Q: How does a small protein grip a surface where greasy side chains lie among charges and hydrogen-bonding groups that are costly to take out of water? That is the problem at this mostly helical site on TnpV, a transposon-encoded protein from Eubacterium.

The target sequence is: MEKEKKTILEEIAPELQYVQNGDYRIPNIIDSSSKKVKKLNHWGHQYAEYFRGILKGGPYDFALMEGVLNQRCYEVGERAEEMYQSIYRRMCQEEKIEEIKKTDYRRAVALLEKIQSEATEVVLQEVVYDNDLDWLPEA

The starting minibinder, of 86 residues, is: SEDERELGSALMELLKDPSEENGNRFAKAMQKAGMNIFVGEFGLRKILEKLKDEKKREIFIKAYNKLKSQGESVKEVVRIFLVELL

This is the structural model for those sequences.
């Protein structure tokens, strides 16, 4: 007989570790029960601050949000950074900053500052200032 | 000013040794000096990657000294360098 085949949990969630306990297996819940706080980029911090503002007067969600809010802020922050870099690269190409810095560094500096400011405004409006609450767990 | 002197020192240490520690010092010095150019975690990694090239670092050190001798402020030198590094 071949070795015991994996349970469905072992196949779907390989990060779960199973330990032998008699004739049955139990998940190793030590790592799965401790939620690590993910380090937020600055967009994630801005979203966290924004989101707390829209929950003003909604204390119900505070007790439920500890690990869920951090994960959401992290996801928003990573998505915002990806959009920012995409916009930044596109605007640098459109404004031809590589050509301008060859002949006029001071103009290239001003252009870099403008590009960053405009990309930031777009990312704040499109990604960070998100009013969606559907990610919250139900009561 | 004191913040501008620290910015210059942090830039020169970063150009001498492009470590994460010196990069973080430089990013903090930029914030304290009130720079309008943003360097986030991704921007800092990009700067450190580009500064792995020793010949490029030597060019920047020479450029720093030349621009300073021409009367440029530390903040303006940093702005010029960030156009190349970001």
């Amino acid at each position: 007989m071949e070795k015991e085949k994996k349970t469905i949990l072992e196949e779907i969630a390989p990060e779960l570790q199973y330990v032998q306990n008699g004739d049955y297996r139990i998940p190793n819940i030590i790592d799965s029960s401790s939620k690590k706080v993910k380090k937020l980029n600055h967009w994630g911090h801005q979203y966290a601050e924004y989101f707390r503002g829209i929950l003003k007067g909604g204390p119900y969600d505070f007790a439920l949000m500890e690990g869920v809010l951090n994960q959401r802020c992290y996801e928003v922050g990573e998505r915002a950074e990806e959009m920012y870099q995409s916009i930044y690269r596109r605007m640098c190409q459109e404004e031809k900053i590589e050509e301008i810095k060859k002949t006029d560094y001071r103009r290239a500096v001003a252009l870099l500052e403008k590009i960053q400011s405009e990309a930031t405004e777009v990312v704040l409006q499109e990604v960070v200032y998100d009013n969606d609450l559907d990610w919250l767990p139900e009561a | 000013s004191e913040d501008e002197r620290e910015l210059g020192s942090a830039l020169m240490e970063l150009l001498k040794d492009p470590s994460e520690e010196n990069g973080n010092r430089f990013a903090k010095a930029m914030q304290k000096a009130g720079m309008n150019i943003f360097v986030g975690e991704f921007g800092l990694r990009k700067i450190l990657e580009k500064l792995k090239d020793e010949k490029k670092r030597e060019i920047f050190i020479k450029a720093y000294n030349k621009l300073k001798s021409q009367g440029e402020s530390v903040k303006e030198v940093v702005r010029i360098f960030l156009v190349e590094l970001l």

A: It has to cover the nonpolar patches while giving buried polar groups a partner. All the structures and binding effects here are computed, and none has been checked by experiment. Each round is compared with the incumbent, the best design so far.

Q: Would F42A be expected to raise or lower binding relative to the starting design?

A: Neither; predicted binding is about the same, and the edit is not kept. Phe42, in binder helix 3, rests against target Glu81 and Gln85, while alanine reaches only Glu81. The ring seems to add little in this pose.

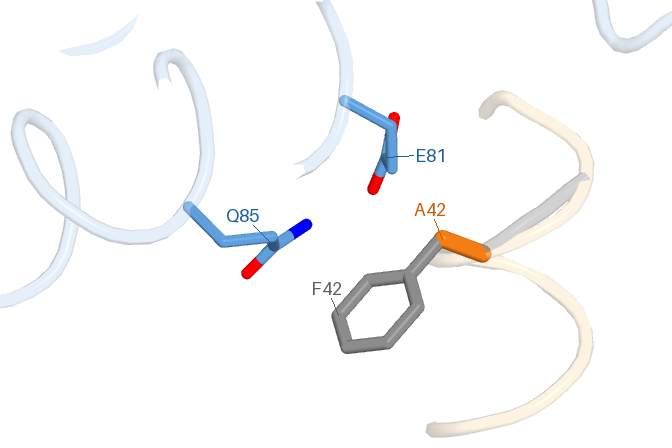
F42A near target Glu81 and Gln85, with the old binder laid onto the new pose, the old side chain gray, the new one orange and target residues blue. The close-ups each come from a single predicted structure, whose polar contacts are dashed; some don't hold up in repeat predictions, and the text doesn't count them.

Q: Is L82W likely to gain or lose affinity?

A: Likely to lose it, so leucine stays. Leu82, in binder helix 5, only grazes target Leu112, and the variant has no reliable pose. Tryptophan may be too bulky, but there are no contacts to confirm that.

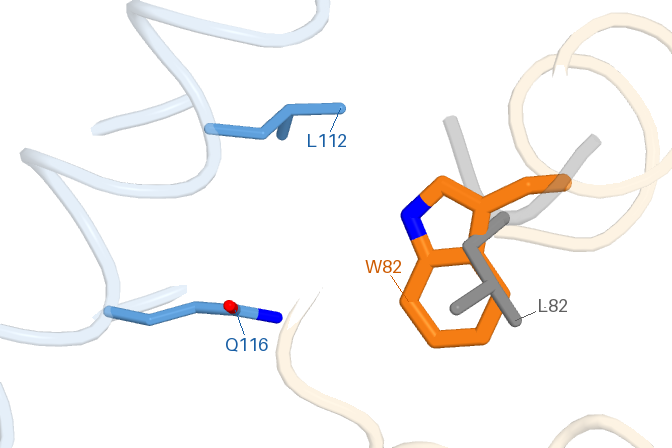
L82W beside target Leu112 and Gln116.

Q: Is F38K with R79D expected to keep, gain or lose binding?

A: Likely to lose it, and both are dropped. The binder's loop residue Phe38 lies against target His42 and makes a backbone hydrogen bond to Gln116. Its Arg79, in helix 5, contacts target Val109 and forms a salt bridge with Glu113. The variant cannot be placed with confidence; losing the ring, reversing the charge or both could be responsible.

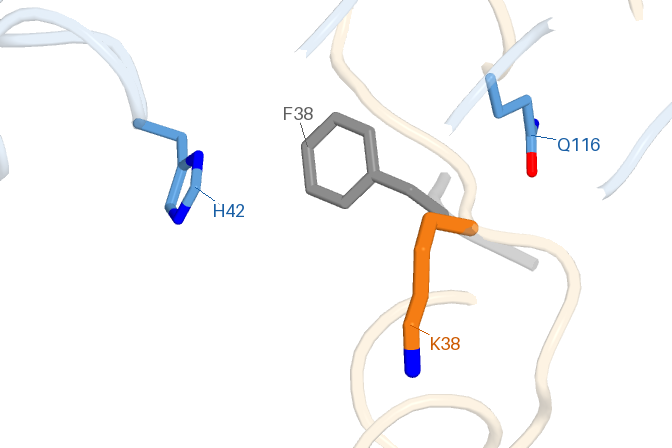
F38K beside target His42 and Gln116.

Q: Claim: I37L with E84Y is predicted to bind better than the incumbent. Agree or disagree?

A: Disagree; it is predicted to bind worse and is set aside. The binder's loop residue Ile37 sits against target Leu112 and Glu113, and its Glu84, in helix 5, pairs with target Lys101. Tyrosine cannot make that salt bridge, and leucine branches differently, but the new pose is uncertain and neither edit can be singled out.

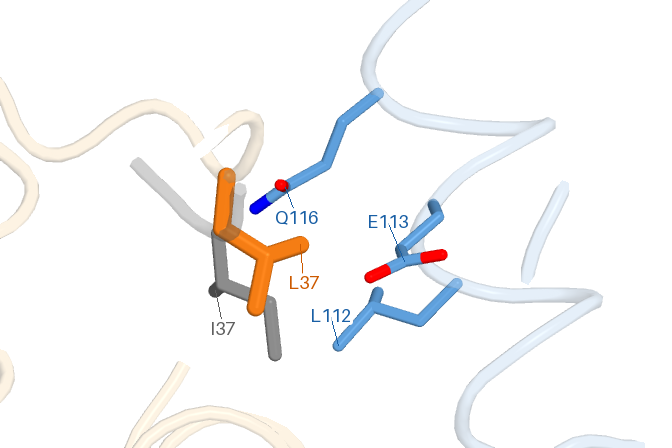
I37L with target Leu112, Glu113 and Gln116.

Q: Would F42R with E72L be expected to bind more weakly or more strongly?

A: More weakly, most likely, so the starting design stays. No dependable pose emerges. Leucine removes the charge that lets the binder's loop residue Glu72 pair with target Arg106, while arginine replaces the ring lying on target Glu81 and Gln85. Either change might carry the cost.

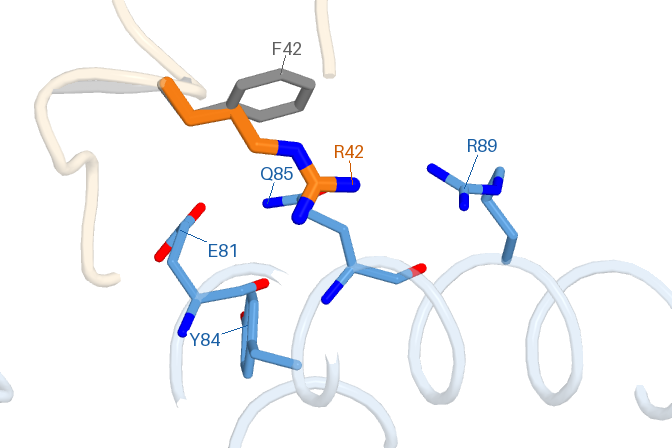
F42R laid onto the earlier design's pose, with target Glu81, Tyr84, Gln85 and Arg89.

Q: Does G43E leave modelled binding intact?

A: Yes, and predicted binding improves greatly, making this the incumbent. Gly43, in binder helix 3, has no consistent contact, whereas glutamate leans on target Tyr84 and hydrogen-bonds to both Tyr84 and Gln116. A carboxylate suits those hydroxyl and amide donors, which plausibly explains the gain.

The binder also shifts. Its Phe38 moves from target His42 onto Gln116, and its Glu41 meets target Asn41 while nearing the like-charged Glu81. Binder Glu72 loses its salt bridge to target Arg106, and binder Glu84 stops pressing on target Lys101.

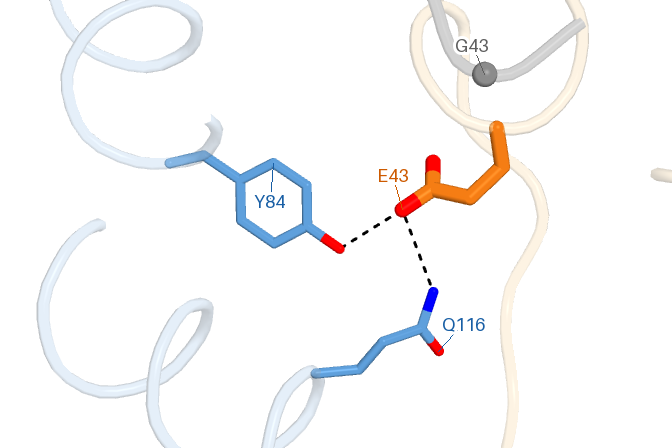
G43E with target Tyr84 and Gln116.

Q: Relative to this incumbent, would N36P be expected to raise or lower binding?

A: Lower it, most likely, so it is not adopted. Either residue at this binder loop position touches target Glu113, but the pose shifts and binder Glu76 loses its hydrogen bond to target Tyr105. Proline restricts the backbone, which in this design may unsettle a distant contact.

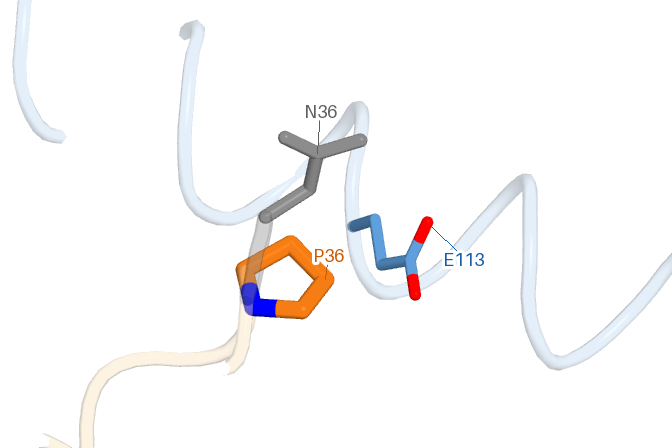
N36P next to target Glu113.

Q: Is F42N with E76L likely to gain or lose affinity?

A: Likely to lose a great deal, and neither is kept. Binder Phe42 now lies across target Tyr84, Gln85 and Tyr88, while asparagine merely brushes Glu81 and Gln85. In binder helix 5, Leu76 cannot hydrogen-bond to target Tyr105. The pose moves too, taking binder Phe38 off target Tyr84 and Gln116. Lost aromatic packing is a plausible cause, though the edits are not separated.

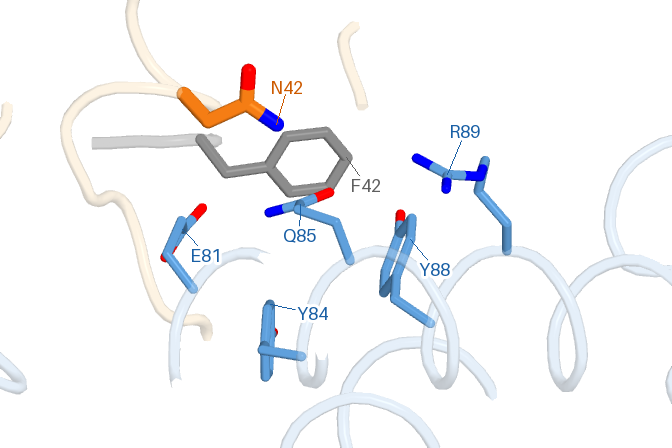
F42N among target Glu81, Tyr84, Gln85, Tyr88 and Arg89.

Q: Is K46F with V83T expected to keep, gain or lose binding?

A: It is expected to lose heavily, so the incumbent stands. Lys46, in binder helix 3, skims target Tyr88, and phenylalanine finds no stable partner. Val83, in binder helix 5, nestles against target Lys101, Ala108 and Val109. Threonine keeps the backbone hydrogen bond to Lys101 but packs only against the other residues, in a shifted pose. Its hydroxyl may suit this nonpolar patch poorly, although K46F could contribute.

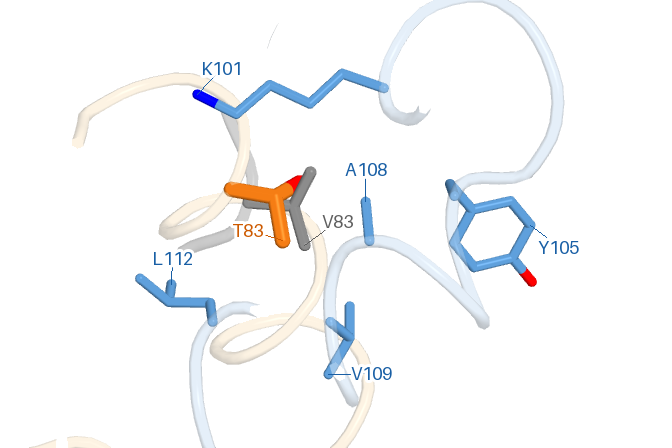
V83T with target Lys101, Tyr105, Ala108, Val109 and Leu112.

Q: Claim: E76R with L82N is predicted to be the better binder. Agree or disagree?

A: Disagree; modelled binding is far worse, and both are discarded. Arginine reverses the charge of the binder residue that hydrogen-bonds to target Tyr105, and asparagine makes binder position 82 polar. Without a trustworthy pose, the contacts cannot say which matters.

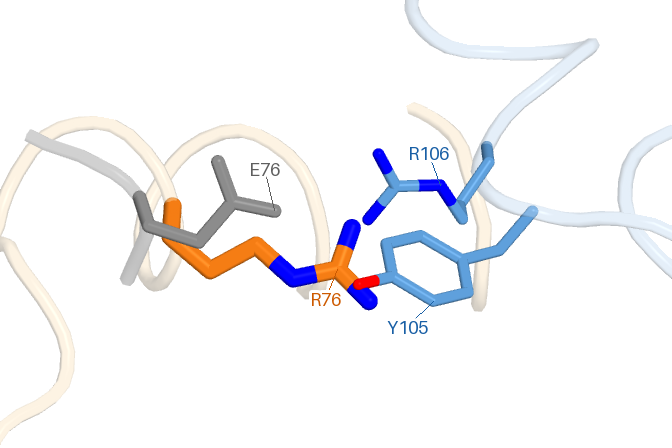
E76R laid onto the earlier design's pose, with target Tyr105 and Arg106.

Q: Is R45I with K46R predicted to bind more weakly or more strongly?

A: Much more weakly, most likely, so neither carries forward. In binder helix 3, Arg45 and Lys46 lightly touch target Gln85 and Tyr88 respectively, and their replacements hold no lasting contact. In the shifted pose, binder Phe38 leaves target Tyr84, and binder Glu43 gains a hydrogen bond to target Gln85 but approaches the negative Glu81. The damage may come from this rearrangement.

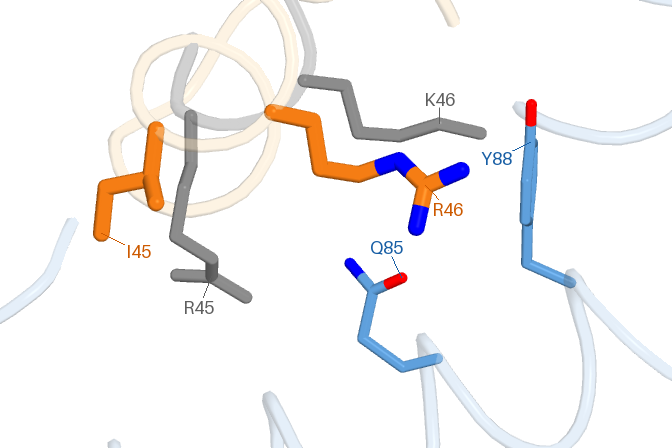
K46R and R45I near target Gln85 and Tyr88.

Q: Does E41D with L82R leave computed binding intact?

A: No, it is predicted to impair binding severely and is dropped. Glu41, in binder helix 3, contacts target Asn41 and hydrogen-bonds to the backbone and side chain of His42. Aspartate has less reach, and arginine puts a charge in place of the binder's nonpolar Leu82. The variant has no convincing pose to distinguish these effects.

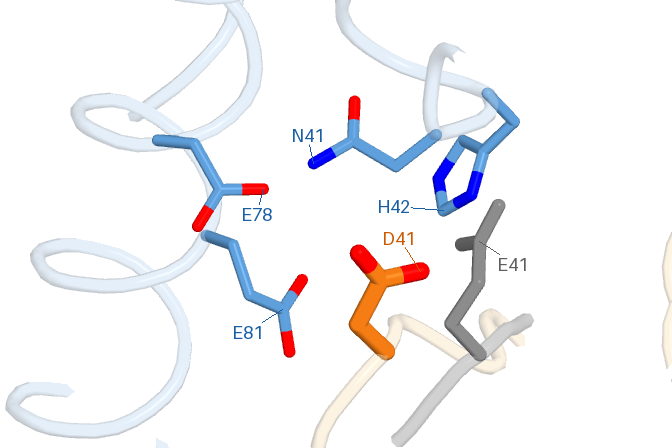
E41D with target Asn41, His42, Glu78 and Glu81.

Q: Would K46S with L82F be expected to raise or lower binding?

A: Lower it sharply, most likely, leaving the incumbent in place. Both original binder residues scarcely reach the target, and the new pose is unreliable, so contacts do not explain this. Every variant replacing Leu82 fares worse, which hints that leucine supports the binder's own fold.

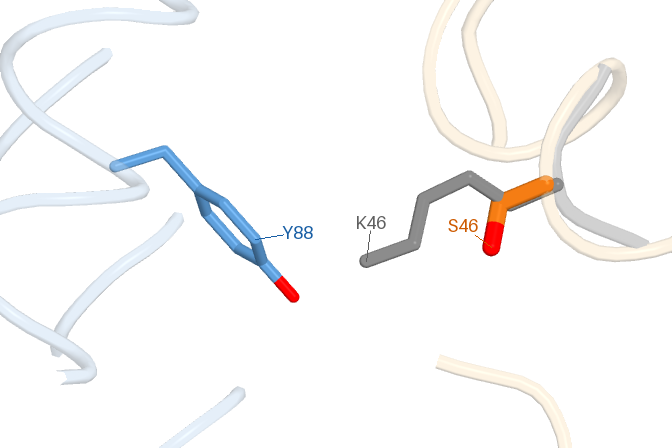
K46S near target Tyr88.

Q: Is I37V with V83L likely to gain or lose affinity?

A: Likely to lose much of it, and the pair is rejected. Binder position 37 shrinks beside target Leu112 and Glu113, while position 83 grows beside target Lys101, Ala108 and Val109. No clear pose results. Both stay hydrophobic, so shape probably matters in at least one place.

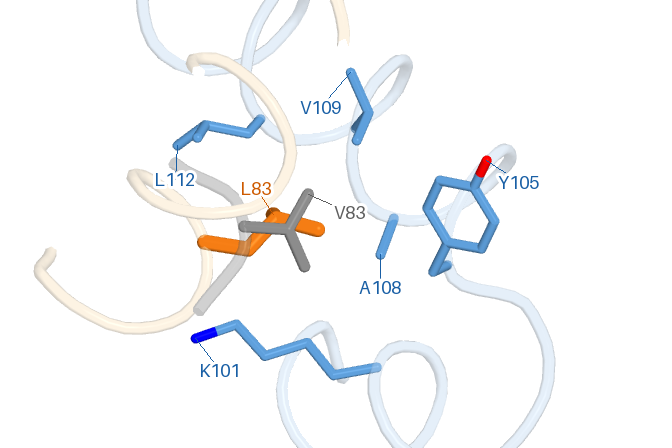
V83L with target Lys101, Tyr105, Ala108, Val109 and Leu112.

Q: Is E41D alone expected to keep, gain or lose binding?

A: Likely to keep it, though without displacing the incumbent. The pose shifts, and binder Asp41 just brushes target Asn41, with no hydrogen bonds to His42. Those bonds appear dispensable, which points to L82R as the main liability in the earlier pair.

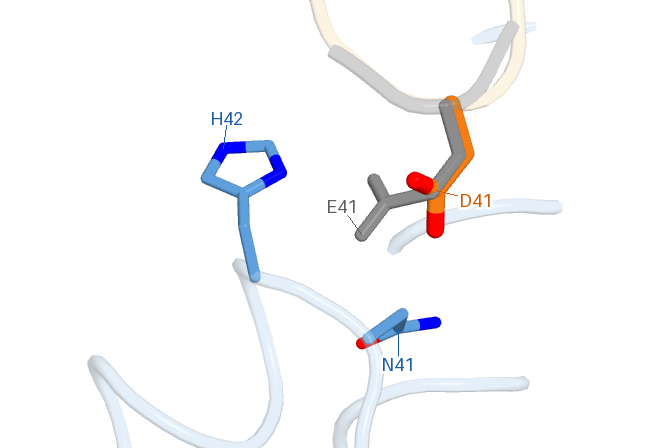
E41D beside target Asn41 and His42.

Q: Claim: I59K with R79D is expected to bind better than the incumbent. Agree or disagree?

A: Agree; it is predicted to bind better and becomes the incumbent. Position 59, in binder helix 4, has no persistent target contact before or after. Binder Asp79 rests on target Val109 as arginine does, but sits near the negative Glu113, and the shifted pose brings binder Arg45 near target Arg89. These like-charge encounters do not explain the gain, and neither edit can take sole credit.

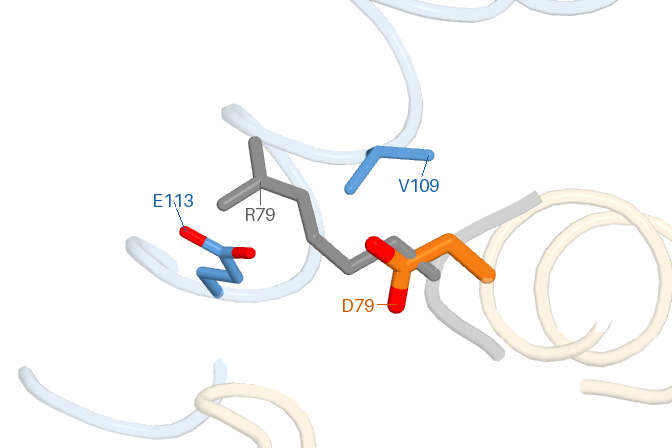
R79D with target Val109 and Glu113.

Q: Would E76G be expected to bind more weakly or more strongly?

A: Probably neither; it is roughly equal, and glutamate stays. In this incumbent, binder Glu76 hydrogen-bonds to target Tyr105 and forms a salt bridge with Arg106. Glycine gives up both, so they seem to add little net benefit, perhaps because water competes for these groups.

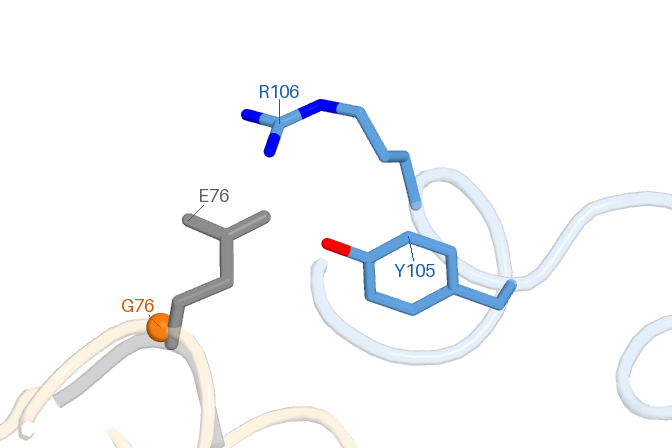
E76G beside target Tyr105 and Arg106.

Q: Does N36P with G40M leave predicted binding intact?

A: Yes, and computed binding improves, so both are kept. In the binder's loop, Pro36 still touches target Glu113, and Met40 settles against target His42, which glycine hardly reaches. Binder Ile37 trades target Glu113 for Val109, and binder Asp79 is no longer close to Glu113. Methionine's flexible, nonpolar chain may help by covering the histidine ring. Proline alone fares worse in an earlier incumbent, but methionine is never tried alone, so the gain belongs to the pair.

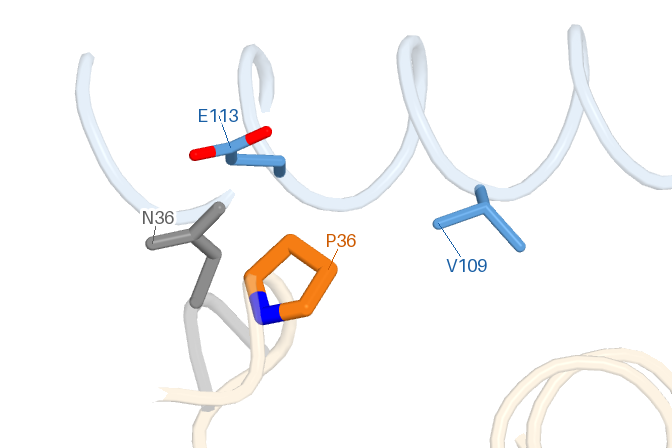
N36P with target Val109 and Glu113.

Q: Which design comes out best overall?

A: The one carrying N36P, G40M, G43E, I59K and R79D. It is predicted to bind far better than the start, with a confidently modelled interface.

Its sequence is: SEDERELGSALMELLKDPSEENGNRFAKAMQKAGMPIFVMEFELRKILEKLKDEKKREKFIKAYNKLKSQGESVKEVVDIFLVELL

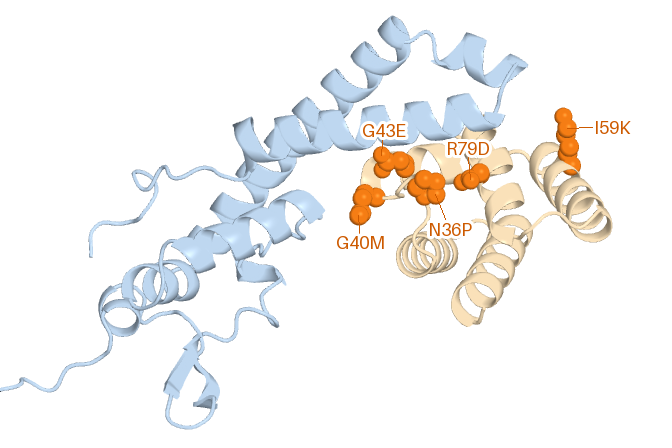
The whole final complex, with the target pale blue, the binder pale orange and side chains that differ from the start as orange spheres.

Q: What does this target want from a binder?

A: The predictions most clearly favor glutamate at binder position 43, accepting hydrogen bonds from target Tyr84 and Gln116. The favored design surrounds it with large nonpolar side chains: Phe38 on those same target residues, Phe42 across target Tyr84, Gln85 and Tyr88, and Met40, introduced with Pro36, on target His42. Branched aliphatic residues cover the neighboring patch, with binder Ile37 on target Val109 and Leu112, Ile80 on target Tyr105, and Val83 on target Lys101, Ala108 and Val109.

The polar contacts of binder Glu41 and Glu76 look negotiable. The predictions disfavor replacing binder Leu82 or adding Pro36 alone. On the weaker evidence of paired edits, they also discourage reshaping binder Ile37 and Val83, exchanging Arg45 and Lys46, or making Phe38 or Phe42 polar.